Substitutions in a nanobody modelled against ribosomal protein bL21

Target, large ribosomal subunit protein bL21 from Planctomycetota: MYAIIDNGGKQYKVRTGDEVQVDLMDAEEGELIEFDRVLMVGGNGEARIGTPALFGARVLAEVIRHEKGPKLTMMRFQATKTRQAKKGHRQKYTCVLIREIHPE

Starting nanobody (VHH): QVQLQESGGGLVMTGGSLRLSCAVSGRTFLAYSMAWFRQAPGKEREFVSGMSALGPFTYSADSVKDRFTISRDKTKNTVYLQMNSLKPEDTAVYYCAARERSGWRRLRNPDSYQYWGQGTQVTVSS

Modelled complex:
């Protein structure tokens, strides 16, 4: 059984036991999260599709860690030299473990 | 914009039962995620039980999950906490809490909830 959740305008296909990287959440490691915008549930028979959401459906997840994505290097030119100063930036994410999918 | 009022607290003997009610006024509680919290003297407010107002799923803290049951009556805009097999350590002020759905919530964190009732005292004696 899987669900499609909408979090922060992005959609994630999740199954129980998945580790899923979502945009940074203001939550502590070990904390239980409830996602309340479930668009679809399927995988073991007829799919249930929301119009626009399955408002009774829930996905429970546990915050595992916060992490940074790949380092993005920005280049900056100095006016008198060809030497370039690099500036690093990394997008921040939260990794969650999908605990339970409640289809209704 | 929403008001919560708890009732049903009181004094009960160890092993007894009590049913708390949370009346929701101002708007239907179906637009909210609901939870019960409790606070014993000198302790932080702790999560007891929560529910989705629209679905059948409920979840409770490990210390109470076999004894306490959260439920709702859609027609009365009321959430209940049925408390069975009460112990002295269940003595606390019990609070009803609500938040508007916003994509996700920190289920057990009081800071995730926007609206609170005034509380009802539960005292469990030996």
């Amino acid at each position: 059984m899987y669900a499609i959740i909408d979090n922060g305008g992005k959609q994630y296909k999740v199954r129980t036991g998945d580790e899923v990287q979502v945009d940074l959440m203001d939550a502590e490691e070990g904390e239980l999260i409830e996602f309340d915008r479930v668009l679809m549930v399927g995988g073991n028979g007829e799919a249930r599709i929301g119009t626009p959401a399955l408002f009774g459906a829930r996905v429970l997840a546990e915050v595992i860690r916060h992490e940074k994505g790949p380092k993005l290097t920005m280049m900056r030119f100095q006016a008198t030299k060809t030497r370039q100063a690099k500036k690093g930036h990394r997008q921040k994410y939260t990794c969650v473990l999908i605990r339970e999918i409640h289809p209704e | 914009q929403v008001q919560l009022q708890e009732s049903g607290g009181g004094l009960v003997m160890t092993g007894g039962s009590l049913r708390l009610s949370c009346a929701v006024s101002g708007r239907t509680f179906l637009a909210y995620s609901m939870a019960w919290f409790r606070q014993a003297p000198g302790k932080e407010r702790e999560f007891v039980s929560g529910m989705s107002a629209l679905g059948p799923f409920t979840y409770s803290a490990d210390s109470v999950k076999d004894r306490f049951t959260i439920s709702r009556d859609k027609t009365k805009n009321t959430v209940y906490l049925q408390m069975n097999s009460l112990k002295p350590e269940d003595t606390a002020v019990y609070y009803c809490a609500a938040r508007e759905r916003s994509g996700w919530r920190r289920l057990r964190n009081p800071d995730s909830y926007q609206y609170w009732g005034q509380g009802t005292q539960v005292t469990v004696s030996s």

The site centred on the target strand from E31 to F35 and its acidic flanking loops, which met the binder's CDR3. CDR2 lay against target F55, R58, H102 and E104. Residues are numbered sequentially along each chain, not by an antibody scheme. None of these nanobodies was made or assayed; all structures and binding effects were predicted. Each mutant was built on and compared with the reference, the best design up to that point.

W104Y/R105I ranked lower than the starting design. Binder W104 had rested against target M25, D26, I33 and F35; tyrosine kept most of this packing but met D26 through a hydrogen bond to its backbone. Isoleucine at 105 preserved the main-chain hydrogen bond to target E34 but lost the arginine's packing and salt bridge there. Either the smaller ring or the missing charge could have been responsible.

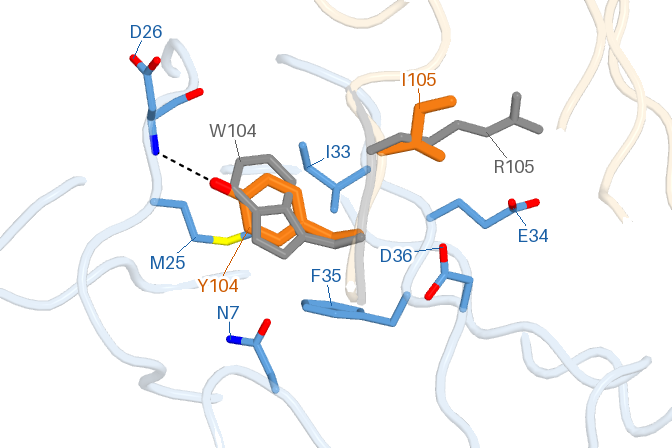
W104Y/R105I near target M25, D26, I33, E34 and F35, with old side chains in gray, new ones in orange and target residues in blue. The close-ups each come from a single predicted structure, whose polar contacts are dashed; the text counts only contacts that most of the models share.

F57L/G103D weakened predicted binding. Leucine kept the contact with target H102 and added R58, while the aspartate reached target N7 and G8. However, binder R101 and S102 lost contacts with target D36, suggesting that a carboxylate beside this acidic residue disturbed the loop.

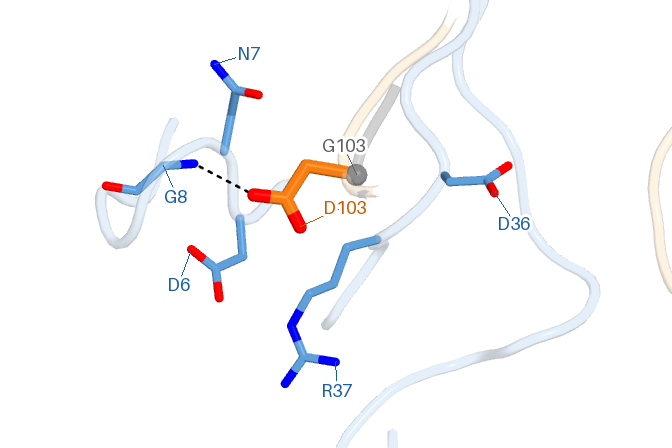
G103D beside target N7, G8 and D36.

F57V/L107I ranked higher and became the reference. Valine still touched target H102. Isoleucine retained the backbone hydrogen bond to target L32 and extended its packing from L32 alone to I33 and E34. Binder S52 and A53 gained hydrogen bonds to target E34 and R58, respectively, although binder N109 lost one to E31. A β-branched residue favors an extended backbone and may have suited pairing with the strand, but neither substitution was tried alone.

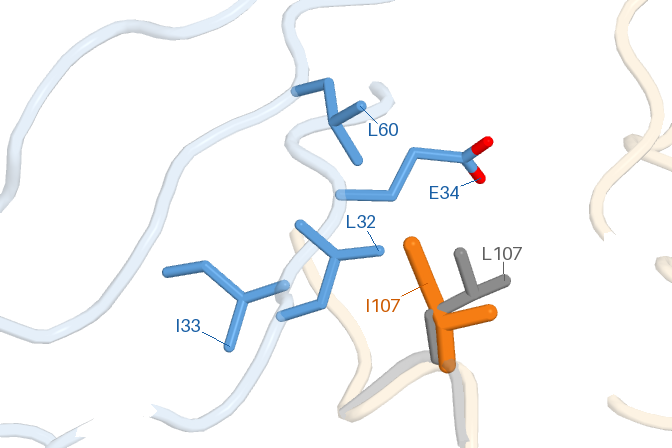
L107I with target L32, I33, E34 and L60.

With Y59N/S102I, predicted binding was weaker. In the reference, binder Y59 hydrogen-bonded to target E34 and lay against E34 and L60, whereas the shorter asparagine only grazed L32 and L60. Position 102 also gave up its backbone hydrogen bond to target D36. Both losses plausibly contributed.

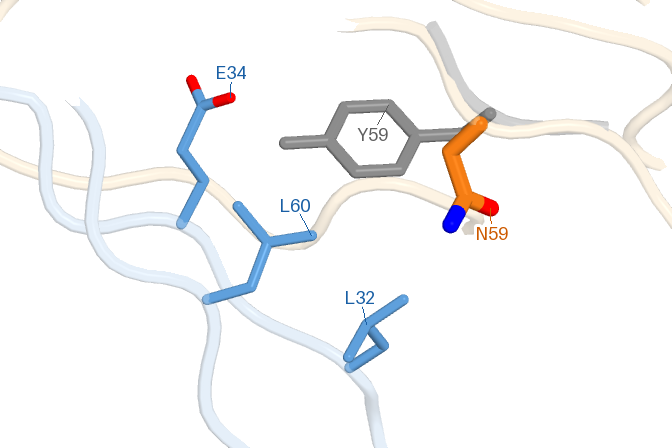
Y59N near target L32, E34 and L60.

R106K/I107F ranked far lower. Lysine stayed against target A27 and E31 and bonded to the D26 backbone, but lacked the arginine's salt bridge to E31. Phenylalanine reached target L60 while losing the packing on E34 and the main-chain bond to L32. The bulky ring may have pried CDR3 from the strand.

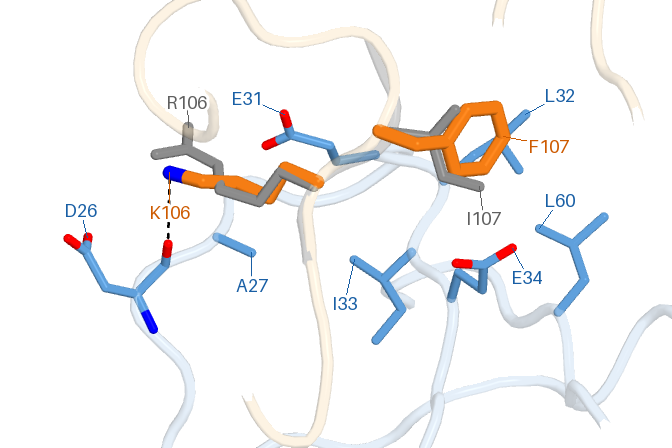
R106K/I107F among target D26, A27, E31, L32, E34 and L60.

S33D/L54I strengthened predicted binding, and both substitutions were carried forward. Binder S33, in CDR1, had scarcely reached target E34; aspartate formed a salt bridge with target R58, though it also lay near the like charges of E34 and D36. Isoleucine at 54 added target G56 to the existing F55 contact. Elsewhere, binder R99 paired with target D36, and binder A53 lost its bond to R58. The added ion pairs or packing apparently outweighed these costs.

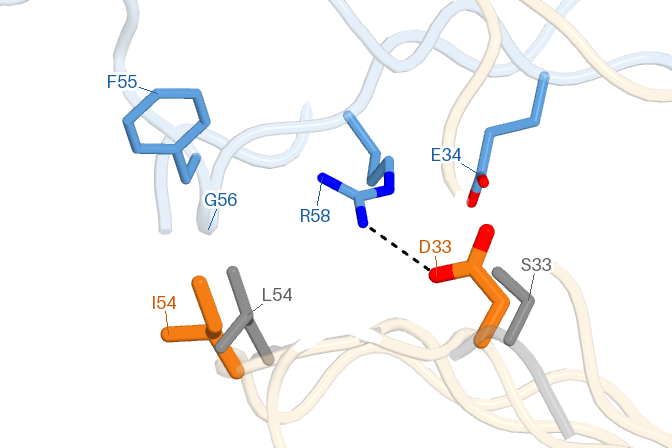
S33D/L54I with target E34, F55, G56 and R58.

S52N/R101Y ranked below this new reference. Asparagine kept the serine's contact with target R58 and hydrogen-bonded to E34. Tyrosine retained packing on target D36 and F55, removed a positive charge near R58, and hydrogen-bonded to R58 and the F55 backbone. Binder P56 lost touch with target E104, but the contacts otherwise looked favorable and did not readily explain the result.

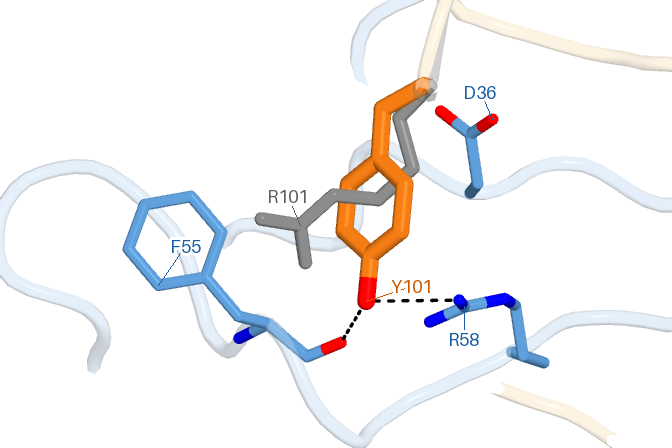
R101Y beside target D36, F55 and R58.

Predicted binding was weaker for I54Y/G103N. Tyrosine touched target F55 but no longer G56. Asparagine kept the backbone-to-backbone bond with target D36 but lost the glycine's second hydrogen bond to that residue. A side chain of this size may have fitted poorly where the two chains ran so close.

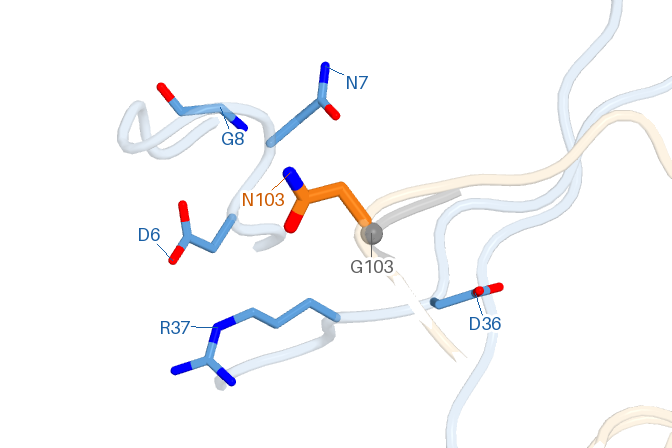
G103N near target N7, G8, D36 and R37.

V57T/I107N ranked far lower, and the mutant could not be placed reliably on the target. Polar groups had replaced the valine against target H102 and the isoleucine against L32, I33 and E34. Loss of hydrophobic packing was a plausible cause, although no new contacts could be assessed.

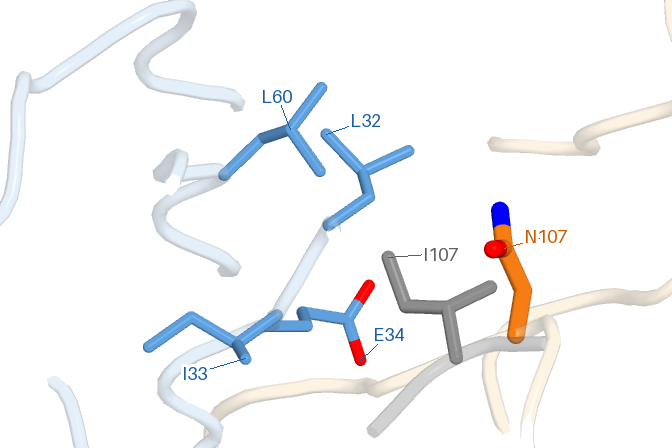
I107N overlaid on the reference pose, with target L32, I33, E34 and L60.

D33A/R108Y left predicted binding essentially unchanged, so the reference was retained. Alanine removed both the salt bridge to target R58 and the like-charge approaches to E34 and D36, and binder R99 lost its pairing with D36. Tyrosine settled against target L32, which binder R108 had only brushed. Gains and losses may have cancelled.

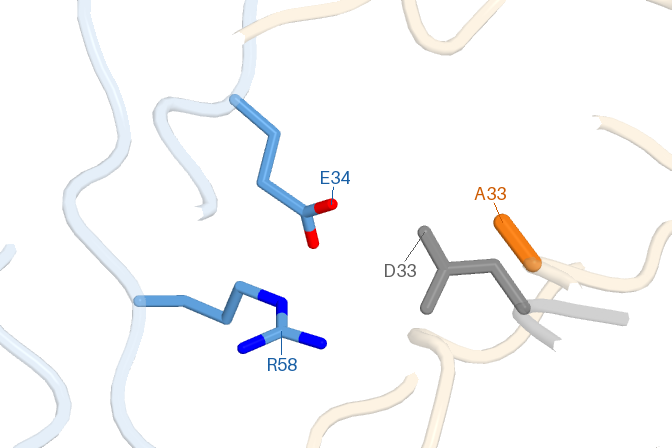
D33A with target E34 and R58.

For S52Y/R101E, predicted binding was far weaker, and no dependable model of the complex emerged. Binder S52 had sat against target R58, where tyrosine may have been too large. Binder R101 had lain on target D36 and F55, so glutamate would have risked repulsion from D36 despite the nearby positive charge of R58.

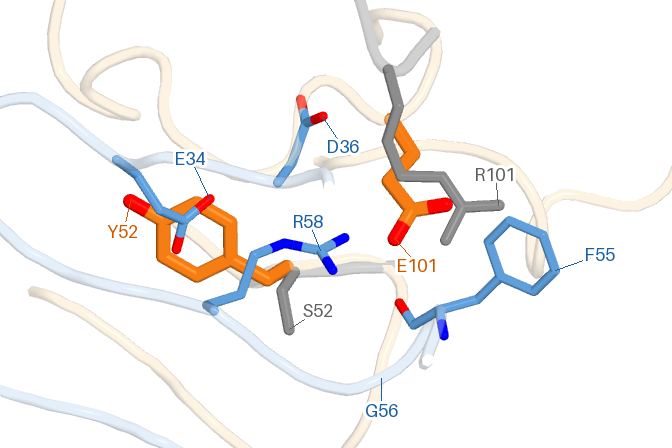
S52Y/R101E superimposed on the reference pose, near target E34, D36, F55 and R58.

W104K/R106V ranked far below the reference, with its binding geometry uncertain. The pair removed the indole that covered target M25, D26, A27, I33 and F35, along with the salt bridge from binder R106 to target E31. A flexible lysine was probably a poor replacement for the broad ring, and valine could supply no charge.

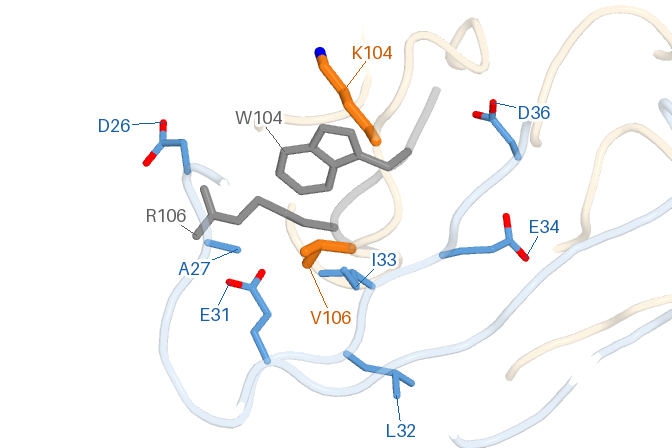
W104K/R106V placed on the reference pose, with target D26, A27, E31 and I33.

V57I/G103R gave weaker predicted binding. Isoleucine added target R58 to its H102 contact, while arginine kept only one of the glycine's two hydrogen bonds to target D36. Binder R101 gained a salt bridge to D36, but binder D33 and S52 lost their interactions with R58. Either larger side chain could have shifted its neighbors.

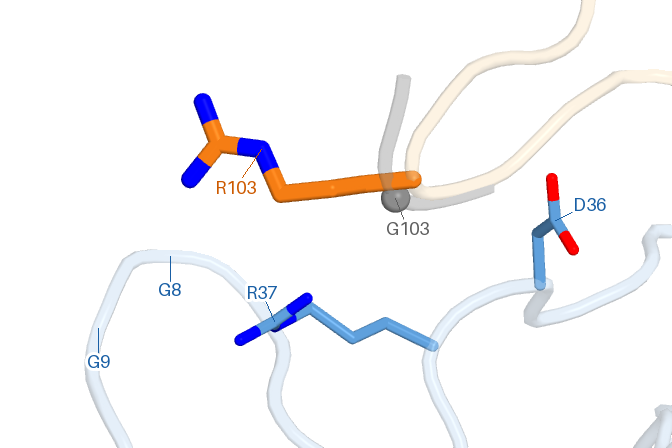
G103R beside target G8, G9, D36 and R37.

Y59R/G103N ranked far lower. Arginine exchanged the tyrosine's hydrogen bond and packing at target E34 for salt bridges to E34 and E100, kept L60 and bonded to H102. Asparagine again held a single bond to target D36. Binder S52 and R101 lost packing on target R58 and D36, respectively, and binder R105 came near the like charge of R58. The drop exceeded that of I54Y/G103N, suggesting that the new ion pairs did not make up for the aromatic ring at 59.

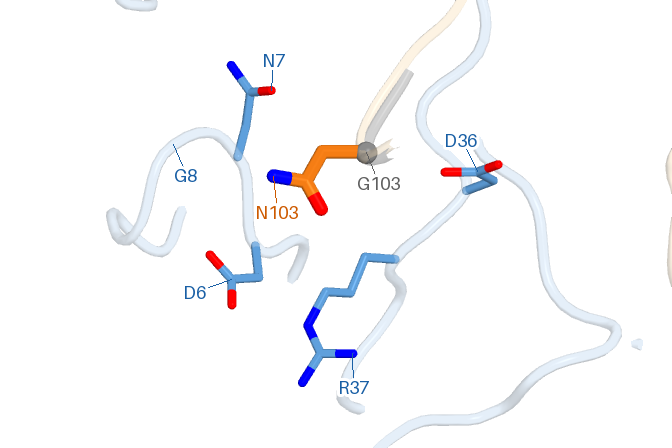
G103N with target D6, N7, G8 and D36.

G103K/W104D made predicted binding far weaker and yielded no trustworthy placement. Lysine introduced a long side chain where glycine had bonded to target D36. Aspartate removed the tryptophan's broad packing and would have put a negative charge near target D26, both probably unfavorable.

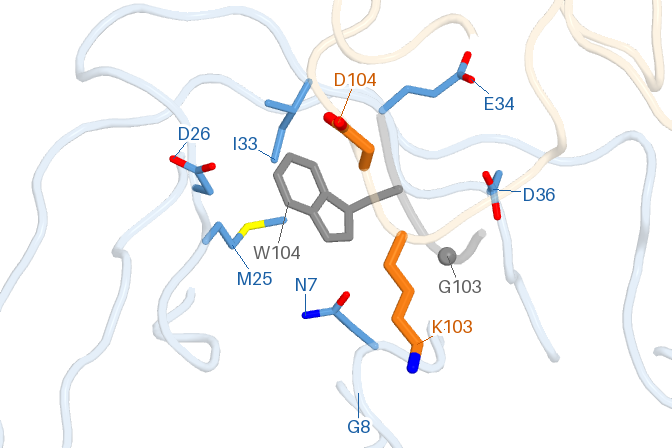
G103K/W104D overlaid on the reference pose, near target N7, M25, D26, I33 and D36.

I54G/G103A ranked higher and was kept. Glycine gave up nearly all of the isoleucine's packing on target F55 and G56, and alanine retained only the backbone-to-backbone bond with target D36. Binder A53 regained its hydrogen bond to target R58, and binder R101 formed a salt bridge with D36. The salt bridges of binder D33 and R99 and the hydrogen bond of S102 disappeared. These contacts did not clearly explain the gain, although glycine may have let CDR2 relax, or alanine may have steadied CDR3.

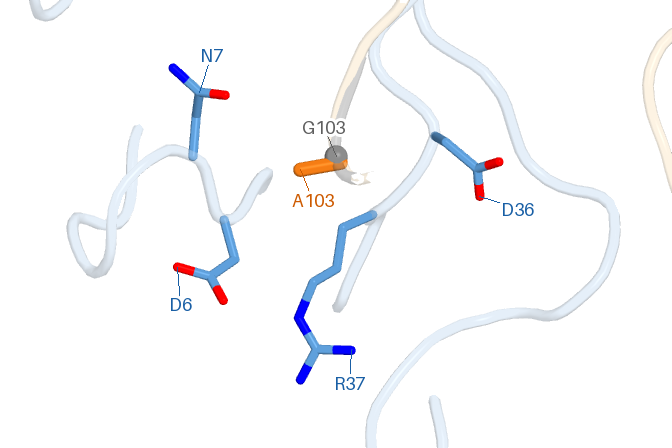
G103A beside target D6, N7, D36 and R37.

The best design overall carried S33D/L54G/F57V/G103A/L107I and ranked far higher than the start. Its complex was predicted with confidence, and its sequence was: QVQLQESGGGLVMTGGSLRLSCAVSGRTFLAYDMAWFRQAPGKEREFVSGMSAGGPVTYSADSVKDRFTISRDKTKNTVYLQMNSLKPEDTAVYYCAARERSAWRRIRNPDSYQYWGQGTQVTVSS

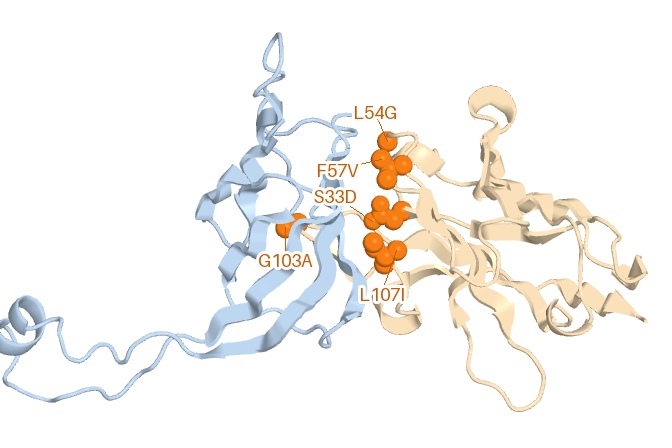
The whole final complex, with the target in pale blue, the binder in pale orange and side chains that differ from the start as orange spheres.

Because substitutions came in pairs, preferences at single positions remained inferences. The predictions favored a CDR3 whose backbone at 103, 105 and 107 paired with target D36, E34 and L32. Along it they favored a small residue at 103, tryptophan at 104, arginines at 105 and 106 for target E34 and E31, isoleucine at 107, and arginine at 101 against target D36 and F55. In CDR2 they favored a small serine at 52 beside target R58, a compact valine at 57 on H102, and tyrosine at 59 over E34 and L60. Side-chain packing at binder position 54 and a charge at 33 appeared dispensable. The changes to avoid, by these predictions, were residues larger than alanine at 103, a bulky aromatic or polar residue at 107, and loss of the native rings at 59 and 104 or of the arginines facing the target's acidic residues.